Designing a minibinder for a VapC9 PIN-like domain

How does a small helical protein hold on to a surface crowded with lysine, arginine and histidine? These side chains offer charges, hydrogen bonds and stretches of carbon to pack against, but covering their polar groups means displacing water. That is the problem at this site on an archaeal VapC9 PIN-like domain-containing protein.

The target sequence is MQEILVDACGWAALIEGRINLDHGMQSVVGPFQLILLDTVEAELVKLEEKNRSNLLLDLLRQKAQIMEAKEGHGKHTDDQLFVIAKEKDIPVLTIDKELKKRLHHAGCSVIEVLGGKRLRLIE

The starting design, a two-helix minibinder of 69 residues, is MTERERRIYATLWRIEDEADERLERLFEREDAGGEDPARVERMIQAVIAFKDGIYAQIFAVARAARARQ

Predicted structure:
Amino acid sequence: MQEILVDACGWAALIEGRINLDHGMQSVVGPFQLILLDTVEAELVKLEEKNRSNLLLDLLRQKAQIMEAKEGHGKHTDDQLFVIAKEKDIPVLTIDKELKKRLHHAGCSVIEVLGGKRLRLIE
Amino acid sequence: MTERERRIYATLWRIEDEADERLERLFEREDAGGEDPARVERMIQAVIAFKDGIYAQIFAVARAARARQ
């Protein structure tokens, strides 16, 4: 069972690309478990409101294991995701270029949404 | 990292960024239609294969630097 950290922009891109979560993710990593930080969930709620869009957050909450961000992991979700990904050695679903570069430099894997419609694991 | 490794690493990431830009333009051509979709897909796969080669070099530089720490 591959754990996967969810970044807000990565989830939004996956939903906006109409990618089937189960089929698309299993084709890239096999059996998987999404991990959702409470801070990332809050960002997604705000993103839904700002863009007046449906990001299927009920589905995300059903599929993901909720994780509370620790105080020592920093204020920004990017820093929290980076620290946890490195500690647990698990990939992050993101399209943020700066976060991707940080993760790859540390030897962590990234799951990206390519062209708004394709998932790829970069390890 | 050594100074030489930093320059190589930065260059490789710049090349990867340029490949991403090229790939975005190919996806735009795919979405627009009007071209042979099999030909556009082959171009996309070629850029993806090129990106994978660049990632391998980036990861090798990063791995070597981590091993010296």

Every structure and binding outcome here is computed, and none is measured. Each trial alters the template, meaning the best design so far. Substitutions are always in the binder, and residues numbered 97 or higher belong to the target.

Q: Trial 1 changes F to R at position 59, in the second helix, where the ring rests against target H104, I122 and E123. True or false: the binder is no longer predicted to bind as well as the template.

A: False; predicted binding is far better, and this becomes the template. R59 hydrogen-bonds to H104 and the backbone of G107 and C108. Arginine probably satisfies polar groups that phenylalanine can only cover.

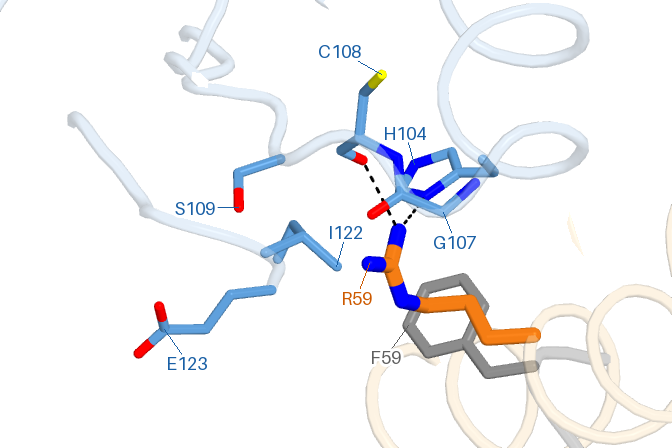
F to R at position 59, with the old side chain gray, the new one orange, and target residues including H104, G107 and C108 blue. Only one of the repeated predictions is pictured each time, with dashes for its possible hydrogen bonds; only those that persist from model to model count as bonds in the text.

Q: Trial 2 changes W to Y at position 13 and E to K at position 24, both in the first helix. W13 lies against target K101 and H104, while E24 grazes G115. Is this a worse binder in the prediction?

A: Yes, it is predicted to bind worse. Y13 keeps K101 and hydrogen-bonds to H105 but leaves H104, while K24 settles against G115. The smaller ring may cover less, though either substitution could be responsible.

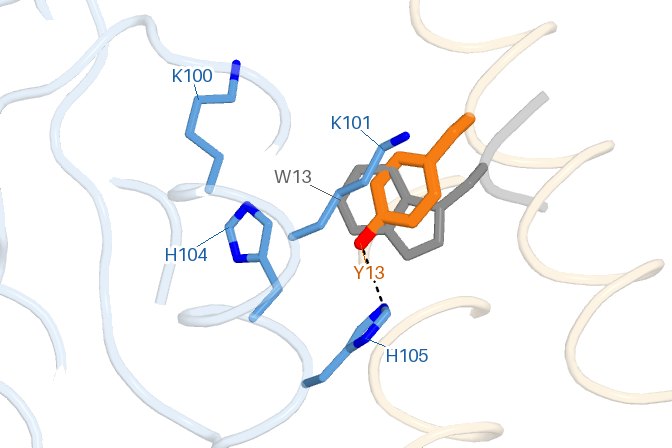
W to Y at position 13, beside target K101, H104 and H105.

Q: Trial 3 changes E to L at position 30, in the first helix, where glutamate forms salt bridges with target K117 and R118. How does modelled binding compare with the template's?

A: It is modelled as worse. L30 only brushes R118. Lost charge pairing may contribute, but contacts also shift elsewhere, so the cause is uncertain.

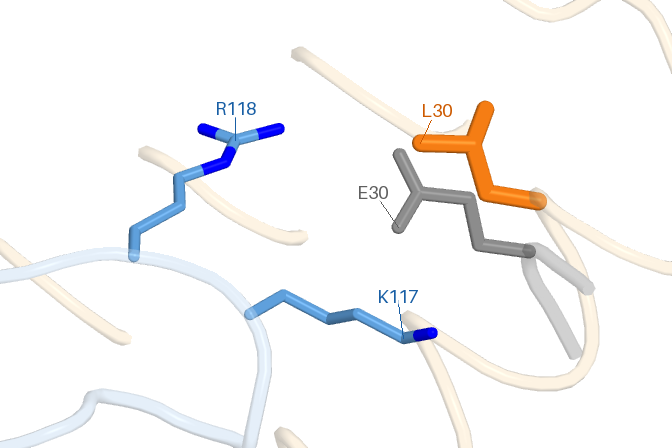
E to L at position 30, beside target K117 and R118.

Q: Trial 4 changes K to Q at position 51, in the second helix, where lysine pairs with target E112. Does this weaken or strengthen the predicted grip?

A: It strengthens the predicted grip, and Q51 joins the template. Glutamine gives up the salt bridge and hydrogen-bonds to R120. A neutral amide is plausibly a better neighbor for that arginine than another positive charge.

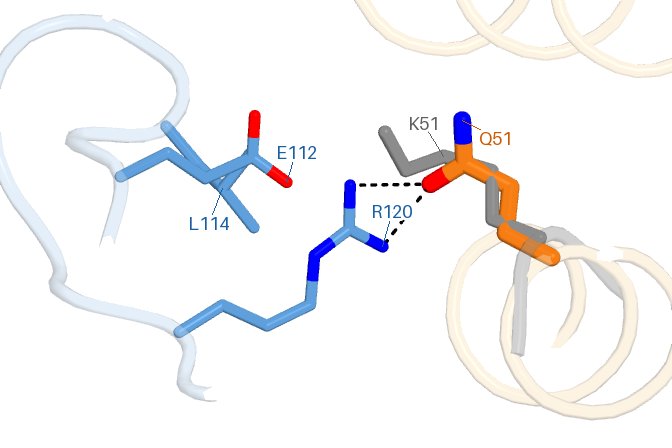
K to Q at position 51, beside target E112, L114 and R120.

Q: Trial 5 changes I to L at position 48 and Y to H at position 55, both in the second helix. I48 contacts target L114, and Y55 contacts H104 and I122. What happens to computed binding?

A: Computed binding deteriorates. L48 moves from L114 to R120, H55 keeps only I122, and binder R59 loses its hydrogen bond to H104. Poorer packing is a likely cause, though the substitutions cannot be separated.

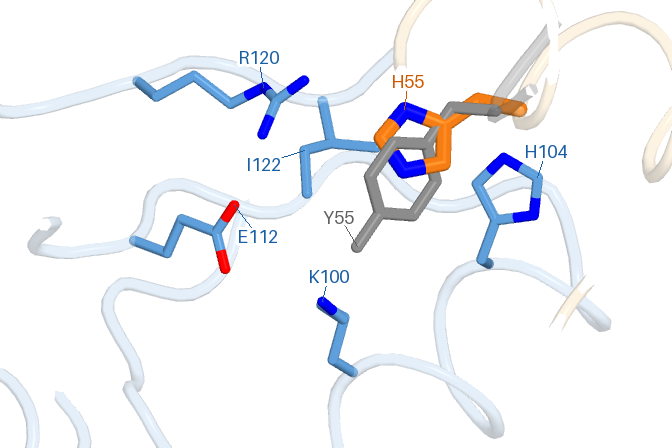
Y to H at position 55, near target H104 and I122.

Q: Trial 6 changes A to S at position 62, where the second helix sits against target H105. True or false: predicted binding falls below the template's.

A: True, it is predicted to bind less well. S62 still meets H105, so the contacts do not explain the loss. Perhaps the hydroxyl is costly to bury, or serine supports the helix less well.

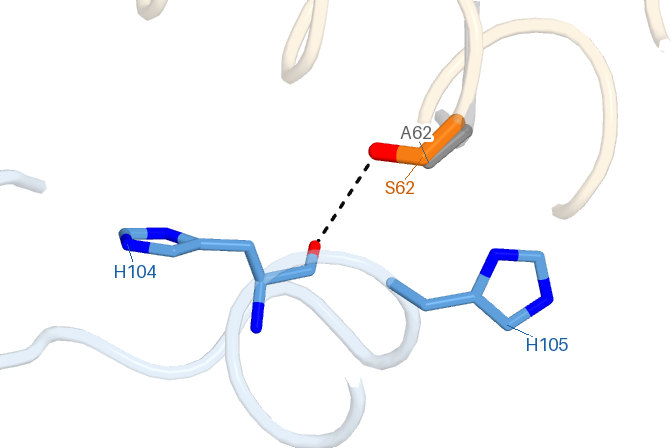
A to S at position 62, beside target H104 and H105.

Q: Trial 7 changes D to K at position 20, in the first helix, where aspartate forms a salt bridge with target K97. Is the binder expected to be worse?

A: Yes, it is expected to bind far worse. K20 lands near target K100, and binder R59 loses hydrogen bonds to H104 and G107. Replacing attraction with repulsion probably unsettles the wider interface.

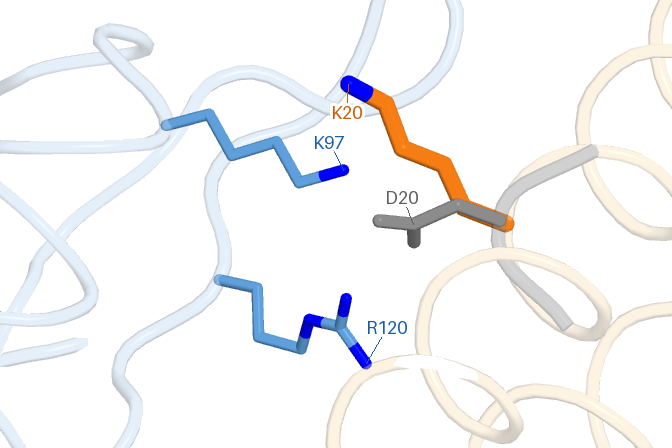
D to K at position 20, near target K97 and R120.

Q: Trial 8 changes D to W at position 20, again replacing a partner of target K97. How does this compare with the template?

A: Predicted binding is worse. W20 lies against E112 and L114, but the added packing apparently does not repay the lost salt bridge.

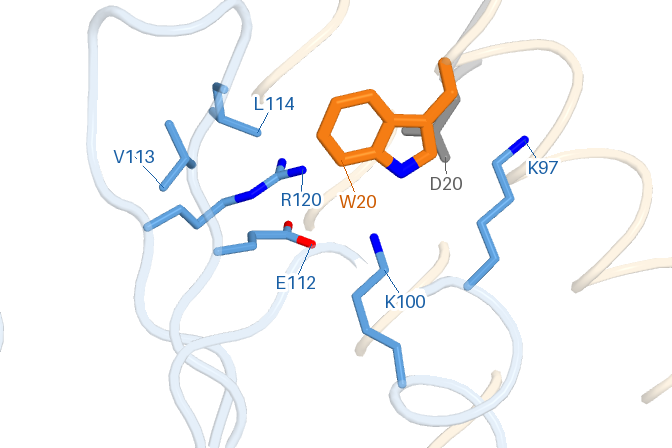
D to W at position 20, near target K97, E112 and L114.

Q: Trial 9 changes Y to K at position 55 and A to G at position 62. Y55 touches target H104 and I122, and A62 touches H105. Is the modelled grip weakened or strengthened?

A: The modelled grip is greatly weakened. The binder cannot be placed reliably, so there are no new contacts to read. Lysine may be repelled by the basic surface, and glycine may loosen the helix.

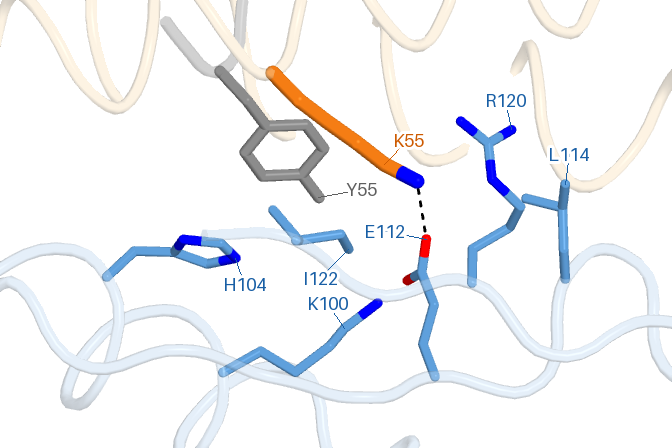
Y to K at position 55, with target H104, R120 and I122.

Q: Trial 10 changes A to P at position 62, the alanine against target H105. What happens to predicted binding?

A: Predicted binding deteriorates sharply. P62 has no lasting target contact, and binder Y55, R59 and R66 all lose interactions. Proline lacks a backbone hydrogen-bond donor and probably distorts this stretch of helix.

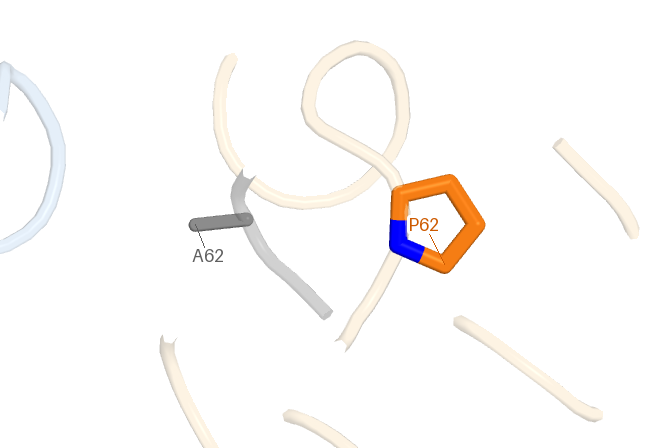
A to P at position 62, with the old binder laid onto the new pose and no target residue close enough to draw.

Q: Trial 11 changes M to S at position 1 and D to Q at position 20. M1, in the terminal loop, grazes target H105, and D20 pairs with K97. True or false: computed binding drops.

A: True, computed binding is far worse. S1 makes no stable contact, and Q20 only skims L114 and R120. This fits a need for negative charge at position 20, although S1 may share the blame.

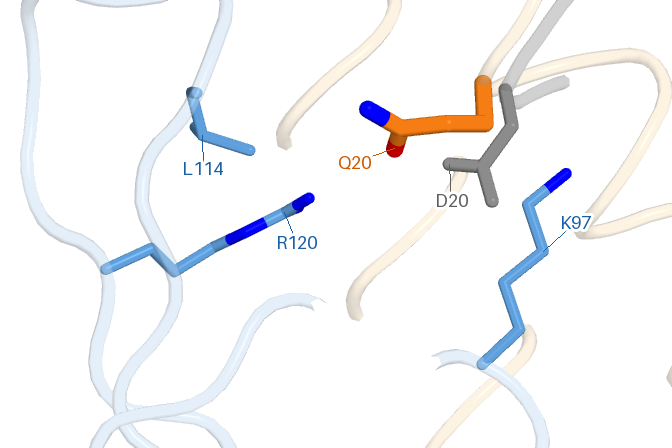
D to Q at position 20, near target K97, L114 and R120.

Q: Trial 12 changes Y to T at position 9 and D to V at position 17, both in the first helix. Y9 rests on and hydrogen-bonds to target H105, and D17 pairs with K97. Is the predicted binding worse?

A: No, it is predicted to be about the same, and the template stays. T9 hardly reaches H105 and V17 has no settled partner, but binder W13 now packs against and hydrogen-bonds to H105, which may compensate.

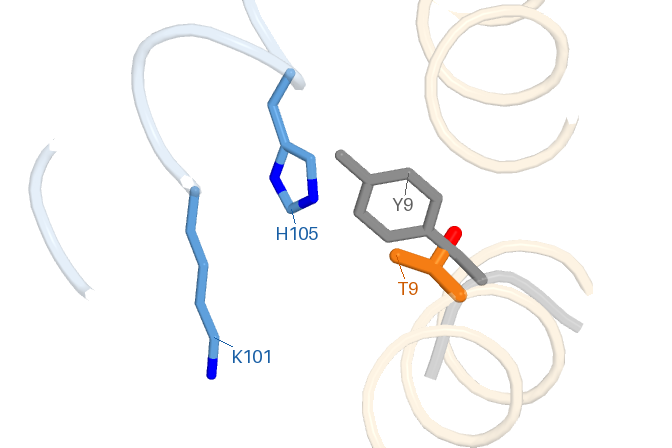
Y to T at position 9, near target K101 and H105.

Q: Trial 13 changes W to E at position 13, whose ring covers target K101 and H104. How does the binder compare with the template?

A: It is modelled as binding far worse. E13 merely brushes K97, and binder Y9, F27 and E30 lose contacts. Even among lysines, an acid seems unable to replace a broad aromatic surface.

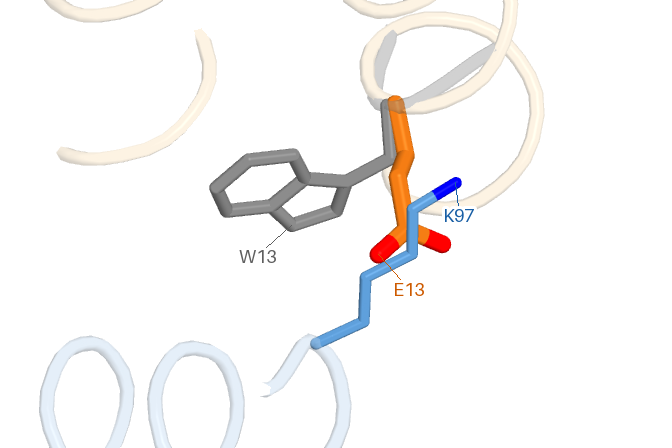
W to E at position 13, with target K97 and the old binder laid onto the new pose.

Q: Trial 14 changes M to Y at position 1, where methionine lightly touches target H105. Does the expected grip weaken or strengthen?

A: The expected grip weakens greatly. Y1 packs against H105 and hydrogen-bonds to it, so the contacts leave the loss unexplained. An added contact does not guarantee a better design.

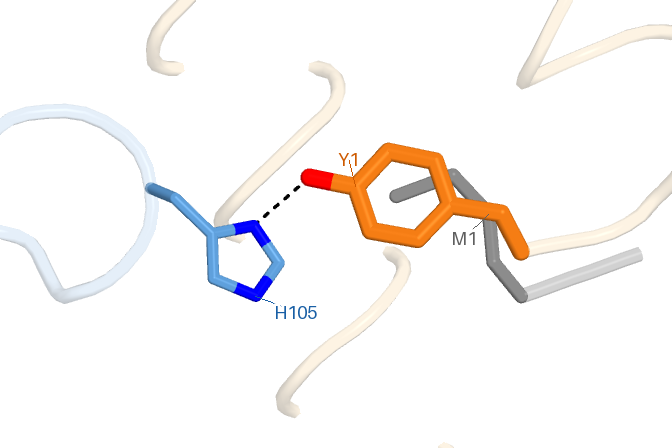
M to Y at position 1, beside target H105.

Q: Trial 15 changes Y to L at position 9 and D to E at position 52. Y9 hydrogen-bonds to target H105, while D52, in the second helix, grazes R120 and I122. What happens to modelled binding?

A: Modelled binding improves, and both substitutions enter the template. L9 rests against H105, binder W13 gains packing and a hydrogen bond there, and E52 remains peripheral. Leucine may make room for W13, as threonine seems to, while keeping its own contact. Glutamate also favors helices more than aspartate does, so neither earns sole credit.

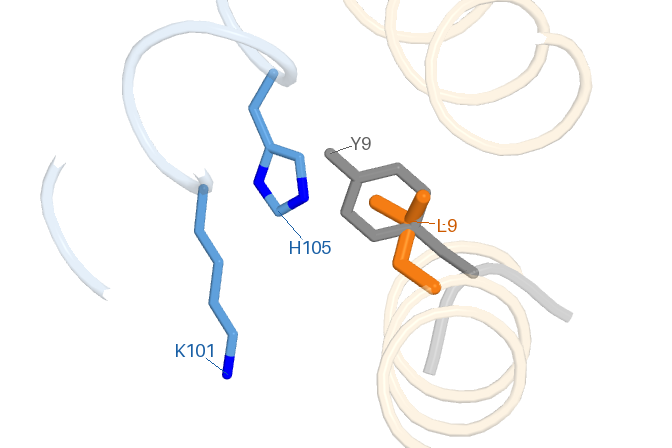
Y to L at position 9, near target K101 and H105.

Q: Trial 16 changes D to E at position 31 and Y to N at position 55. D31, in the first helix, pairs with target K117, and Y55 touches H104 and I122. True or false: the binder is predicted to fall behind the template.

A: True, predicted binding is weaker. E31 keeps its salt bridge, though binder E30 loses its own to K117, and N55 retains only I122. As with histidine here, lost packing on H104 is a plausible cause.

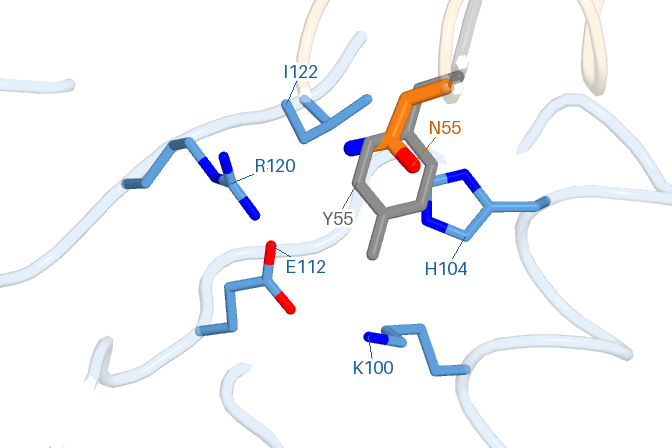
Y to N at position 55, near target H104 and I122.

Q: Trial 17 changes L to Y at position 9 and R to F at position 59. L9 touches target H105, and R59 hydrogen-bonds to H104, G107 and C108. Is the computed binding worse with these starting residues restored?

A: Yes, it is computed to be far worse. F59 packs without those hydrogen bonds, and Y9 takes H105 back from binder W13. Trial 1 suggests that losing arginine accounts for much of the drop.

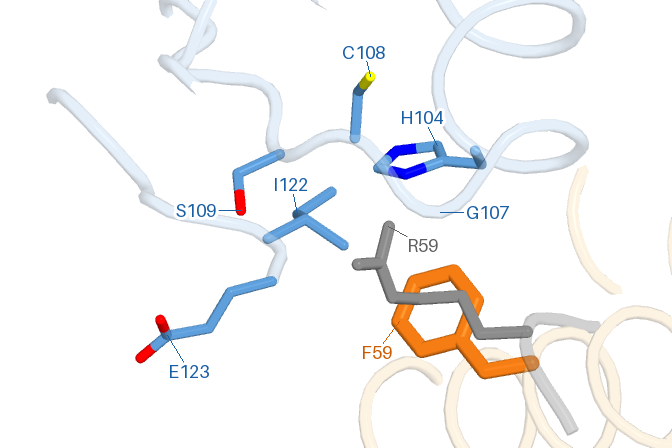
R to F at position 59, near target H104, G107, C108 and I122.

Q: Trial 18 changes E to Y at position 30, the partner of target K117 and R118. How does predicted binding compare with the template's?

A: It is predicted to be comparable, and the template stays. Y30 has no persistent target contact, so these salt bridges appear dispensable, and their loss alone is unlikely to explain leucine's result in trial 3.

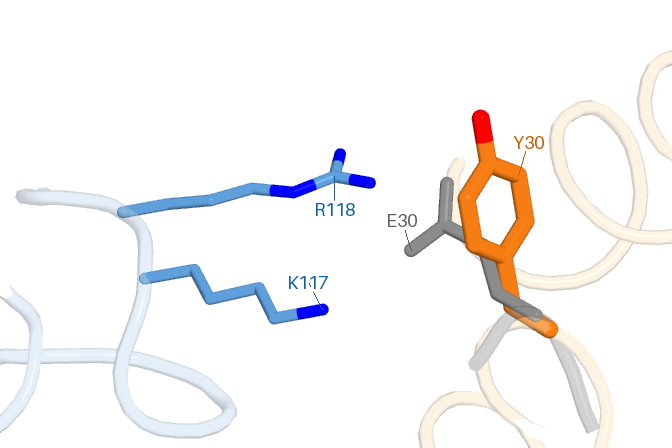
E to Y at position 30, near target K117 and R118.

The best design comes from trial 15. It carries L9, Q51, E52 and R59, has a confidently modelled interface, and is predicted to bind far better than the start.

Its sequence is MTERERRILATLWRIEDEADERLERLFEREDAGGEDPARVERMIQAVIAFQEGIYAQIRAVARAARARQ

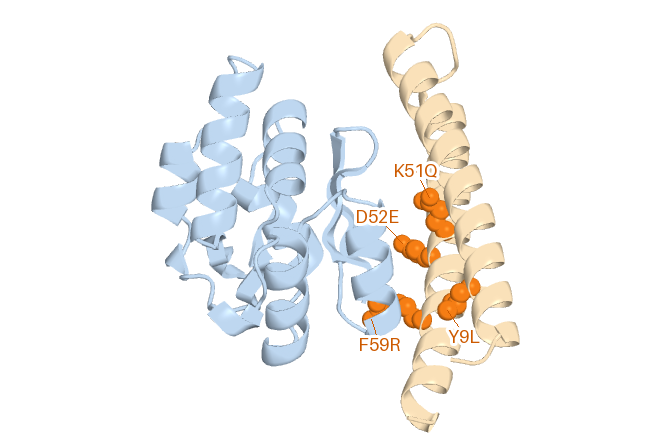
The final complex, with the target pale blue, the binder pale orange, and side chains that differ from the start as orange spheres.

What does this target want from a binder? The predictions favor arginine at position 59, bonding to target H104 and the neighboring loop backbone, neutral glutamine at 51 beside R120, and aspartate at 20 facing K97. Around target H104 and H105, they favor tryptophan at 13, tyrosine at 55 and a small, helix-friendly alanine at 62. Leucine at 9 and glutamate at 52 are favored as a pair. Binder L23, F27 and I48 cover target L114, though none is tested alone.

The predictions tolerate losing the acid at 17 or 30 in some settings. They argue against positive charge at 20, smaller or charged replacements for the aromatics at 13 and 55, tyrosine at 1, leucine at 30, and serine or proline at 62.